The target was pyrimidine/purine nucleoside phosphorylase from Geobacter sp.

Target sequence: MSEFNNVSVVKEANIYFDGKVTSRTVIFPDGSRKTLGVMLPGEYTFNTGSAELMEILSGEMTVVLPGSPDPVAIKGGEAFEVPENASFKVNVTAVSDYICSFL

Starting antibody Fv, numbered sequentially along each chain: VH: QVQLVQSGAEVKKPGASVKVSCKASGYSFKKSVVHWVRQAPGQGLEWMGRIIVGLGDTKYAPRLQDRVTMTRDTSTSTVYMELSSLRSEDTAVYYCARTNLNDGRYEYWGQGTTVTVSS VL: DVVMTQSPLSLPVTLGQPASISCKSSQSLDSSYGYRSLNWFQQRPGQSPRRLIYEVSNRASGVPDRFSGSGSGTDFTLKISRVEAEDVGVYYCMQVAQLPLTFGQGTRLEIK

Folding the sequences together gives this model.
């Protein structure tokens, strides 16, 4: 079991794709933010403002990153980065638990 | 390019208040976190607090919490730090800093504002 | 409050020689998700501070590679592999693991 200490949790959830992707925002002492969430099986397209680190705690998906034609398989314990001002696609094949860090 | 420009030097008497401004020029003001740090003459750095600009959320150092207020005005891209009930030990240079924890390229500091508290 | 203790407080160094600054926290700064809550700052004479190192070991943008950071738990180190004249100033560690955020007392680096 791992945990964040000394954080504030935003009570209102972030809800996307009719509830198939959800998250909650966690605010760290220095004011930086991460989101902790769940993605249900499905296909999603996401857009970034800032660069993001996606850490997949559990689950299974394939990801198509900017500038690469081939999907990449990602499973629990793995991570991937997405550049700023970009679009990426995921095909979630098992319920996935994730942390998004804004870089 | 981002710059943080602070208001000019202040001379205050004990018991007064001071409000220091920090004007950001450039992109991404609403997504930033601004910290205030002070430095008494010949001393080290002391963290005073921070404001999450987009949310208006503030956290203050506990020993200053009763006397400090940080605000922002998004229409002028300006954050403010107000310190009340001034004492001689509040004499310091006050800095604002914009920082992004995960990418050091987004760190910017204001030039500092000297506040002198004297009888 | 997490107390950050630096040593040495004064560090005279010959140009071209290495320098090392220790920072110890009163509590562990470890995080399970790689968020490591220790920064290093440099303040040159007459200037605002600037960040050198974030998350223990990552150099900030524009910081020369002669600066490196390391450590974990309660013990952290900033190293300068070859001191240059422009490195004169005061160096601060800062923990960002919990409120209030706190600095070390500073290490003054001077050229002999």
């Amino acid at each position: 079991m791992s945990e964040f200490n000394n954080v504030s949790v935003v009570k209102e959830a972030n809800i996307y794709f009719d509830g198939k992707v959800t998250s909650r925002t966690v605010i760290f002492p220095d004011g930086s933010r991460k989101t902790l969430g769940v993605m249900l099986p499905g296909e999603y397209t996401f857009n970034t403002g800032s660069a993001e680190l996606m850490e997949i705690l559990s689950g299974e998906m394939t990801v198509v990153l900017p500038g690469s034609p081939d999907p990449v398989a990602i499973k629990g314990g793995e991570a991937f980065e997405v550049p700023e001002n970009a679009s990426f696609k995921v095909n979630v094949t098992a319920v996935s638990d994730y942390i998004c860090s804004f870089l | 390019q981002v710059q943080l420009v602070q208001s000019g030097a202040e001379v205050k008497k004990p018991g007064a208040s001071v409000k220091v401004s920090c004007k950001a020029s450039g992109y991404s003001f609403k997504k930033s976190v601004v910290h205030w740090v002070r430095q008494a003459p010949g001393q080290g750095l002391e963290w005073m607090g921070r404001i999450i600009v987009g949310l208006g959320d503030t956290k203050y150092a506990p020993r200053l919490q009763d006397r400090v207020t940080m605000t922002r005005d998004t229409s002028t891209s300006t954050v403010y730090m107000e310190l009340s009930s001034l004492r001689s030990e509040d004499t310091a240079v006050y800095y604002c800093a914009r920082t992004n924890l995960n990418d050091g390229r987004y760190e910017y500091w204001g030039q500092g504002t000297t506040v002198t508290v004297s009888s | 409050d997490v107390v950050m203790t630096q040593s040495p407080l004064s560090l005279p160094v010959t140009l071209g020689q290495p320098a090392s600054i220790s920072c110890k926290s009163s509590q562990s700064l470890d995080s399970s998700y790689g968020y490591r809550s220790l920064n290093w700052f440099q303040q040159r004479p007459g200037q605002s501070p600037r960040r050198l190192i974030y998350e223990v070991s990552n150099r900030a943008s524009g910081v020369p590679d002669r600066f490196s950071g390391s450590g974990s738990g309660t013990d952290f180190t900033l190293k300068i592999s070859r001191v240059e004249a422009e490195d004169v100033g005061v160096y601060y560690c800062m923990q960002v693991a919990q409120l209030p955020l706190t600095f070390g007392q500073g290490t003054r680096l001077e050229i002999k």

All structures and binding effects were predicted from computer models, not measured.

## Step 1: Heavy I52L and N102F, light Y35R

The first step combined heavy I52L in CDR-H2, heavy N102F in CDR-H3 and light Y35R in CDR-L1. The starting design had no reliable placement on the target, so the old residues had no assignable contacts. The changes hurt predicted binding and were dropped. The mutant's placement was also uncertain, leaving the loss unexplained.

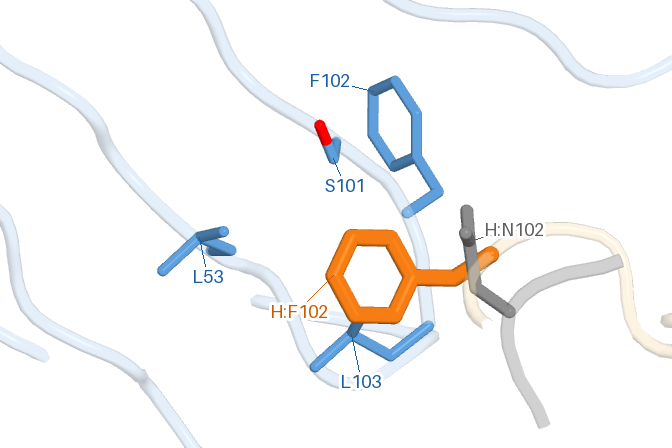
Heavy N102F near target L53, S101, F102 and L103, with the old side chain gray, the new one orange and target residues blue. Throughout, dashed lines are the polar contacts of just the one model drawn; the text counts only contacts that most of the models share.

## Step 2: Heavy L101H

Heavy L101H replaced a CDR-H3 leucine whose contacts were likewise unknown. The predicted outcome was an improvement, making this the best design so far. The binder now had a credible placement, with the histidine just brushing target F102 and L103. Such faint contacts did not account for the gain.

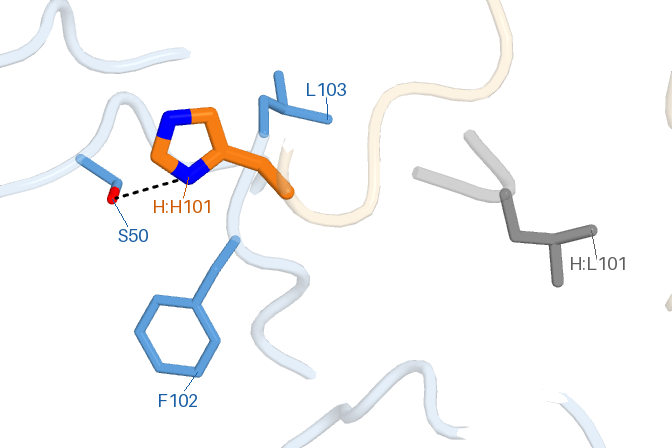
Heavy L101H near target S50, F102 and L103, with the old binder overlaid on the new pose.

## Step 3: Heavy N102D

Heavy N102D altered the neighboring asparagine, which hydrogen-bonded to the backbone of target R33 and F102. Predicted binding was far down against the best design so far, and the asparagine stayed. The mutant could not be placed reliably. Aspartate has nearly the same shape but is charged and lacks the amide's hydrogen-bond donor, so either difference may have mattered.

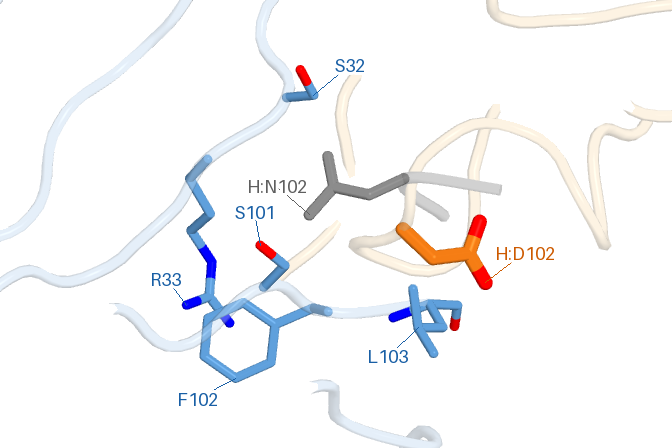
Heavy N102D beside target S32, R33, S101, F102 and L103.

## Step 4: Heavy H101M

Heavy H101M exchanged the histidine that grazed target F102 and L103 for a flexible, nonpolar residue. Modelled binding was preserved, and the histidine was retained. Methionine lay against target D30 and hydrogen-bonded to it through its own backbone. Heavy N102 also gained a bond to target D30 but lost the one to target R33, among other exchanges that apparently balanced out.

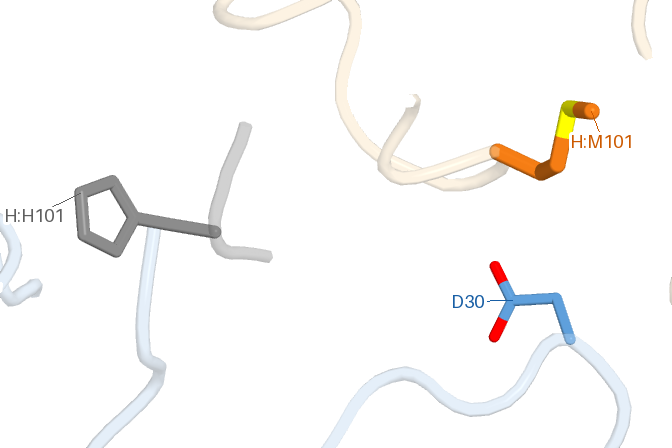
Heavy H101M beside target D30, with the old binder overlaid on the new pose.

## Step 5: Light Q98W

Light Q98W enlarged a CDR-L3 residue resting against target N6. The change was neutral for predicted binding and was not kept. Tryptophan met the same residue, so its larger surface seemed to add little. Elsewhere, heavy Y27 gained contact with target E84, while light Y33 lost contact with target F4.

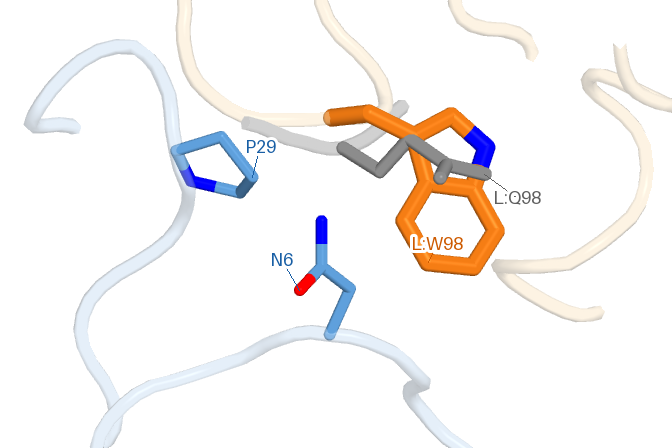
Light Q98W near target N6 and P29.

## Step 6: Heavy L55W

Heavy L55W replaced a CDR-H2 leucine that leaned on target R33. The computed outcome was essentially no change, and the leucine stayed. Tryptophan reached target V10 and I27 as well as R33, but the binder shifted, separating heavy I52 from target I27 and light Y33 from target I99. The added bulk probably traded one set of contacts for another.

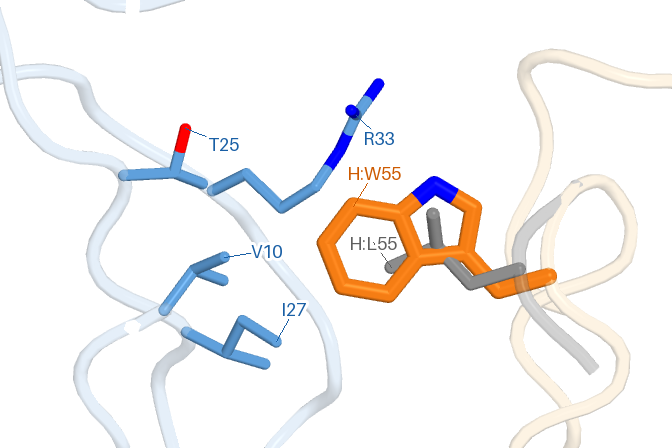
Heavy L55W among target V10, T25, I27 and R33.

## Step 7: Light A97G

Light A97G removed the methyl group of a CDR-L3 alanine whose backbone hydrogen-bonded to target N6. Predicted binding went down, and the mutation was discarded. No dependable placement remained. Glycine can make the same backbone bond, but its flexibility may have loosened the loop that presented it.

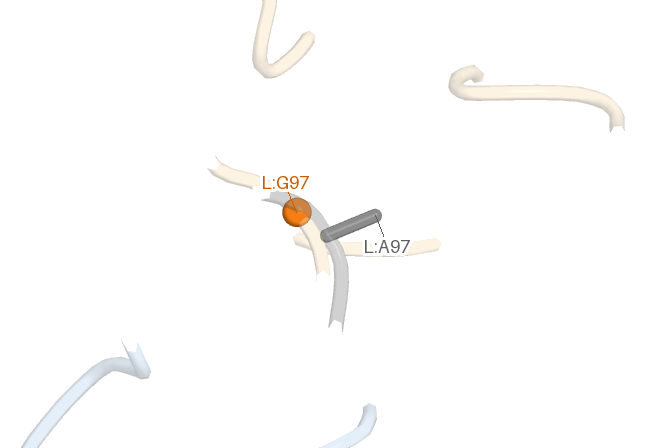
Light A97G, with no target residue close enough to be drawn.

## Step 8: Light S32F

Light S32F put a large ring in place of a CDR-L1 serine that touched target S2 and hydrogen-bonded to the backbone of target E3. Modelled binding was greatly diminished, so the serine stayed. The mutant's position on the target was unresolved. Phenylalanine lacks the hydroxyl and may also have crowded the target's N-terminus.

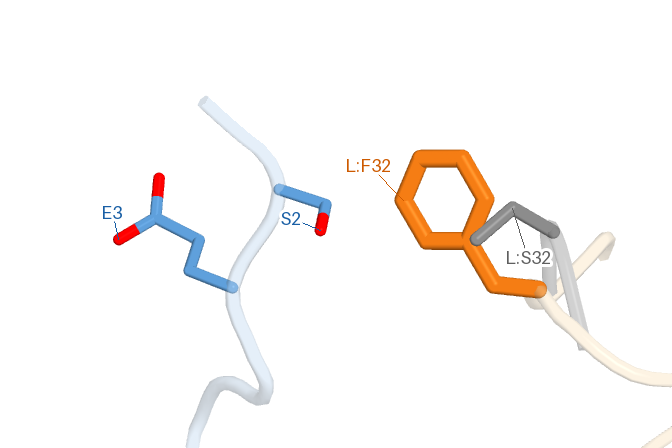
Light S32F beside target S2 and E3, with the old binder overlaid on the new pose.

## Step 9: Heavy H101E, light S31Q

Heavy H101E and light S31Q changed two marginal contacts: the histidine skimmed target F102 and L103, and the CDR-L1 serine skimmed target E3. The pair helped predicted binding and became part of the best design so far. Glutamate formed a salt bridge with target R33, and glutamine hydrogen-bonded to the backbone of target N5, although heavy N102 lost its bond to the target R33 backbone. Complementary charge and longer reach were both plausible causes, which this step could not separate.

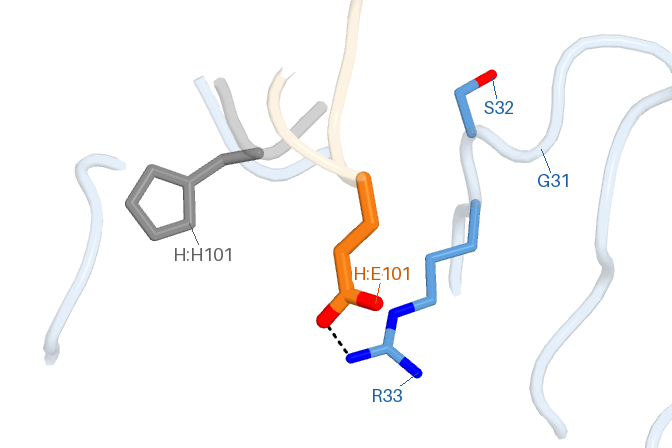
Heavy H101E near target G31, S32 and R33, with the old binder overlaid on the new pose.

## Step 10: Heavy E101D, light L99W

Heavy E101D shortened the side chain paired with target R33, while light L99W enlarged a CDR-L3 leucine lying against target P29. The predicted outcome was a large loss, and neither was kept. The model gave no trustworthy placement. Aspartate may have fallen short of the arginine, tryptophan may have crowded the proline, or both.

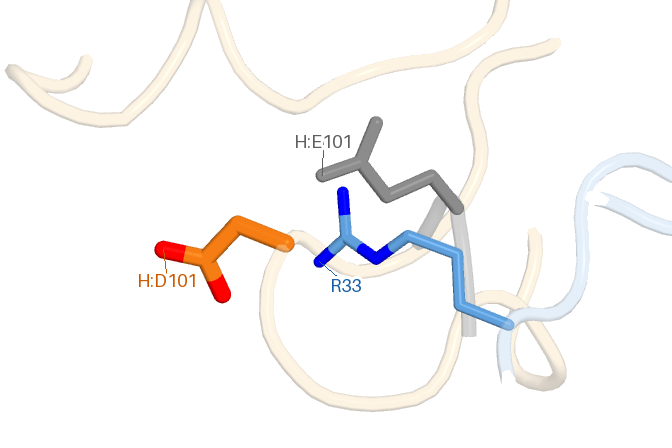
Heavy E101D near target R33, with the old binder overlaid on the new pose.

## Step 11: Heavy N102S, light L99I

Heavy N102S shortened the asparagine, which by now hydrogen-bonded to target S50 and touched target F102, and light L99I reshaped the leucine at target P29. Predicted binding was probably down, and the pair was set aside. Both new residues kept those nonpolar partners, and light Y35 gained a hydrogen bond to target D30. Serine did not bond to target S50, however, which could explain a loss.

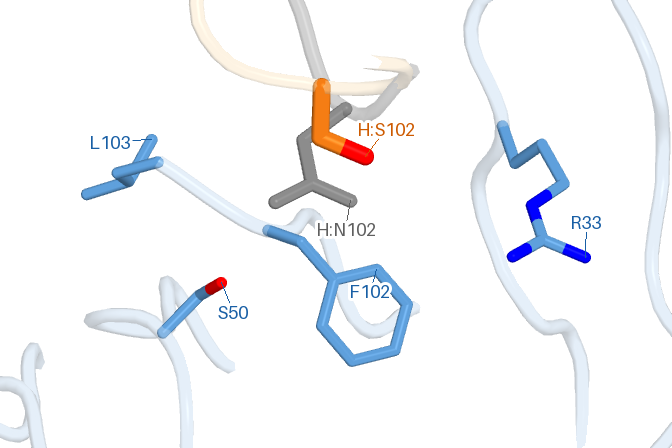
Heavy N102S among target R33, S50, F102 and L103.

## Step 12: Heavy D103N

Heavy D103N removed the charge from a CDR-H3 residue in contact with target L103. Modelled binding was slightly enhanced, and the mutation was carried forward. Asparagine made the same contact, so the contacts alone offered no explanation. Because L103 ends the target chain, a neutral residue may have eased repulsion from its terminal carboxylate.

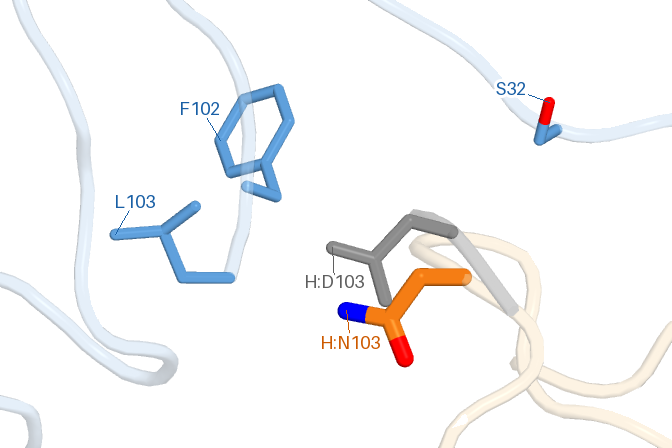
Heavy D103N near target S32, F102 and L103.

## Step 13: Heavy G56D, light V96T and A97Y

Heavy G56D changed a CDR-H2 glycine with no consistent target contact. In CDR-L3, light V96T replaced a valine against target D30, and light A97Y an alanine that only grazed target N6 and P29. The changes helped predicted binding, and all three joined the best design so far. Tyrosine lay against target N5 and made a backbone hydrogen bond to target N6, threonine stayed against target D30, and aspartate found no steady partner. The tyrosine's added surface may have contributed, but no mutation was tested alone.

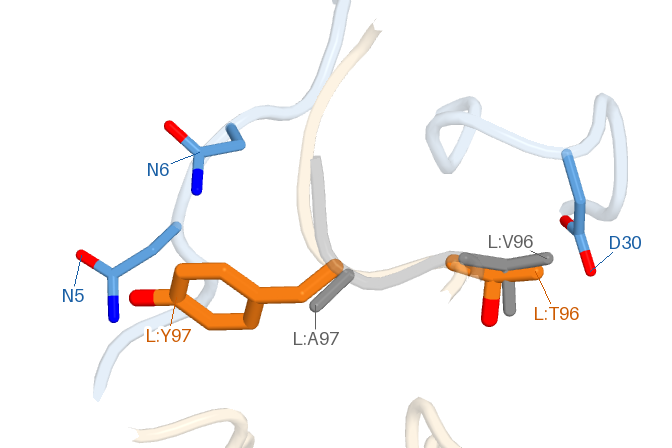
Light A97Y and V96T beside target N5, N6 and D30.

## Step 14: Heavy K31F and N103D, light Y35R

Heavy K31F replaced a CDR-H1 lysine without a steady partner, and heavy N103D restored the charge at the fringe of target F102 and L103. Light Y35R removed a ring that covered target F28, P29 and D30. The predicted outcome was a large loss, and all were rejected.

Phenylalanine only brushed target R33 and S50, and aspartate lost steady contact. Arginine formed a salt bridge with target D30 and a hydrogen bond to target S32, but left target P29 and came near the positive target K34. Light Q31 also lost its bond to the target N5 backbone. Repulsion and disturbed CDR-L1 contacts may have outweighed the salt bridge.

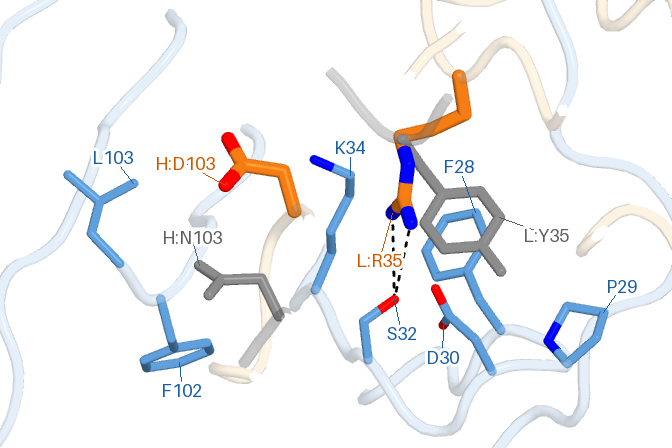
Light Y35R and heavy N103D with target F28, P29, D30, S32, K34, F102 and L103.

## Step 15: Light Q31S

Light Q31S reverted the glutamine, which now contacted target F4, N5 and F28 and hydrogen-bonded to the target N5 backbone. Predicted binding was down against the best design so far, so the glutamine stayed. Serine made only glancing contact with target E3 and F4. This single mutation showed that glutamine contributed in its own right, probably through its longer reach.

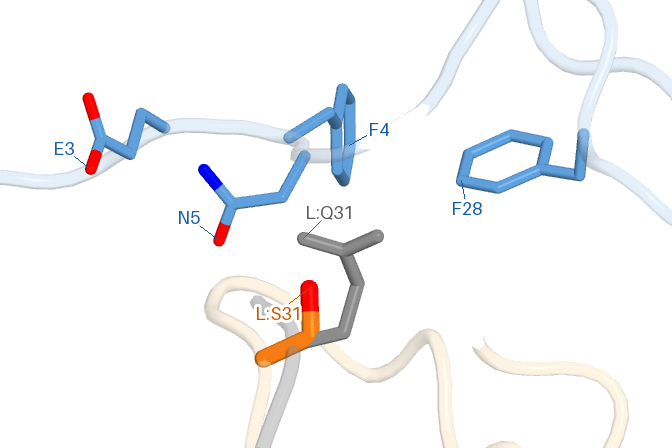
Light Q31S among target E3, F4, N5 and F28.

## Step 16: Heavy I52L

Heavy I52L, now alone, moved the branch point of a side chain resting on target I27 and G31. Modelled binding was preserved, and the isoleucine was retained. Leucine met the same residues, suggesting that this patch accepted either aliphatic shape. New hydrogen bonds from light Q31 to target N5 and light Y35 to target D30 brought no clear gain.

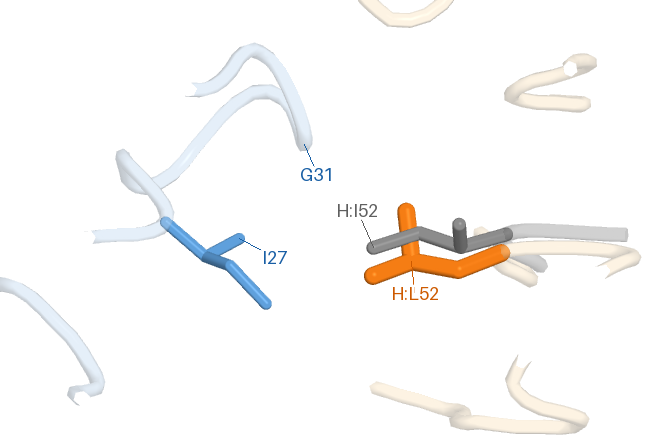
Heavy I52L beside target I27 and G31.

## Step 17: Heavy K31F and N102F, light Y35R

Heavy K31F and light Y35R again replaced the unengaged lysine and the tyrosine over target F28, P29 and D30. With them, heavy N102F removed an amide bonded to target S50 and the target L103 backbone. The changes badly hurt predicted binding and were dropped.

Heavy F31 reached target G49 and S50, heavy F102 met target L53, S101 and L103, and light R35 paired with target D30. The amide's bonds and the tyrosine's contact with target P29 were gone, and light Q31 again lost its bond to the target N5 backbone. New nonpolar contacts apparently could not compensate, although no single mutation could be blamed.

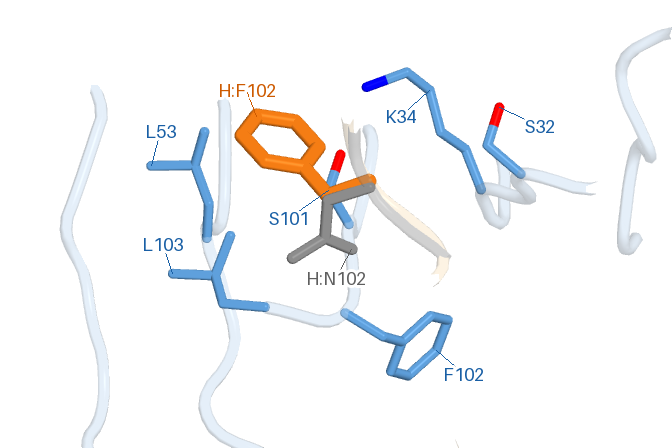
Heavy N102F among target S32, K34, L53, S101, F102 and L103, with the old binder overlaid on the new pose.

## What the predictions favored

The best design overall came from step 13 and was predicted to bind far better than the start, with moderate confidence in its interface. It carried heavy G56D, L101E and D103N, and light S31Q, V96T and A97Y.

Final sequence: VH: QVQLVQSGAEVKKPGASVKVSCKASGYSFKKSVVHWVRQAPGQGLEWMGRIIVGLDDTKYAPRLQDRVTMTRDTSTSTVYMELSSLRSEDTAVYYCARTNENNGRYEYWGQGTTVTVSS VL: DVVMTQSPLSLPVTLGQPASISCKSSQSLDQSYGYRSLNWFQQRPGQSPRRLIYEVSNRASGVPDRFSGSGSGTDFTLKISRVEAEDVGVYYCMQTYQLPLTFGQGTRLEIK

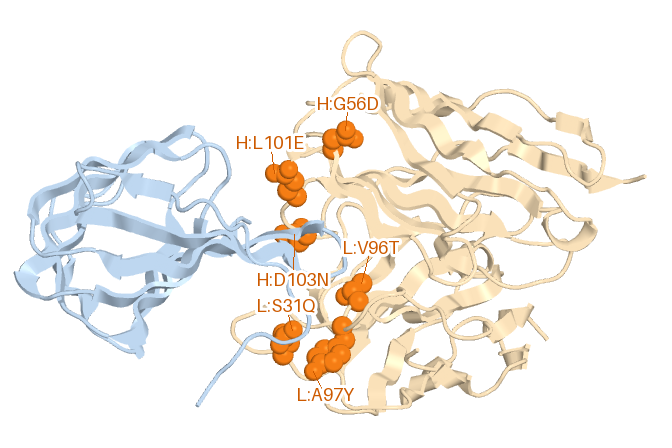
The final complex, with the target pale blue, the binder pale orange and side chains that differ from the start as orange spheres.

The modelled interface centered on target I27 to K34, flanked by both ends of the target chain. Light Y35, T96, L99 and L101 and heavy H35 surrounded the target P29–D30 loop, while light Y33 spanned target F4, L57 and I99. Either isoleucine or leucine served at heavy 52, against target I27 and G31.

Around this core, the predictions favored polar side chains of suitable length: glutamine at light 31 and serine at light 32 for the target's N-terminal backbone, asparagine at heavy 102 for target S50 and the C-terminal backbone, and, slightly, a neutral amide at heavy 103. Glutamate at heavy 101, facing target R33, and tyrosine at light 97, against target N5, belonged to favorable combinations.

The predictions argued against aspartate at heavy 102, phenylalanine at light 32 and glycine at light 97, and against every tested combination containing light Y35R. Tryptophan brought no gain wherever it was tried. Overall, they favored keeping well-placed hydrogen bonds over simply adding bulk.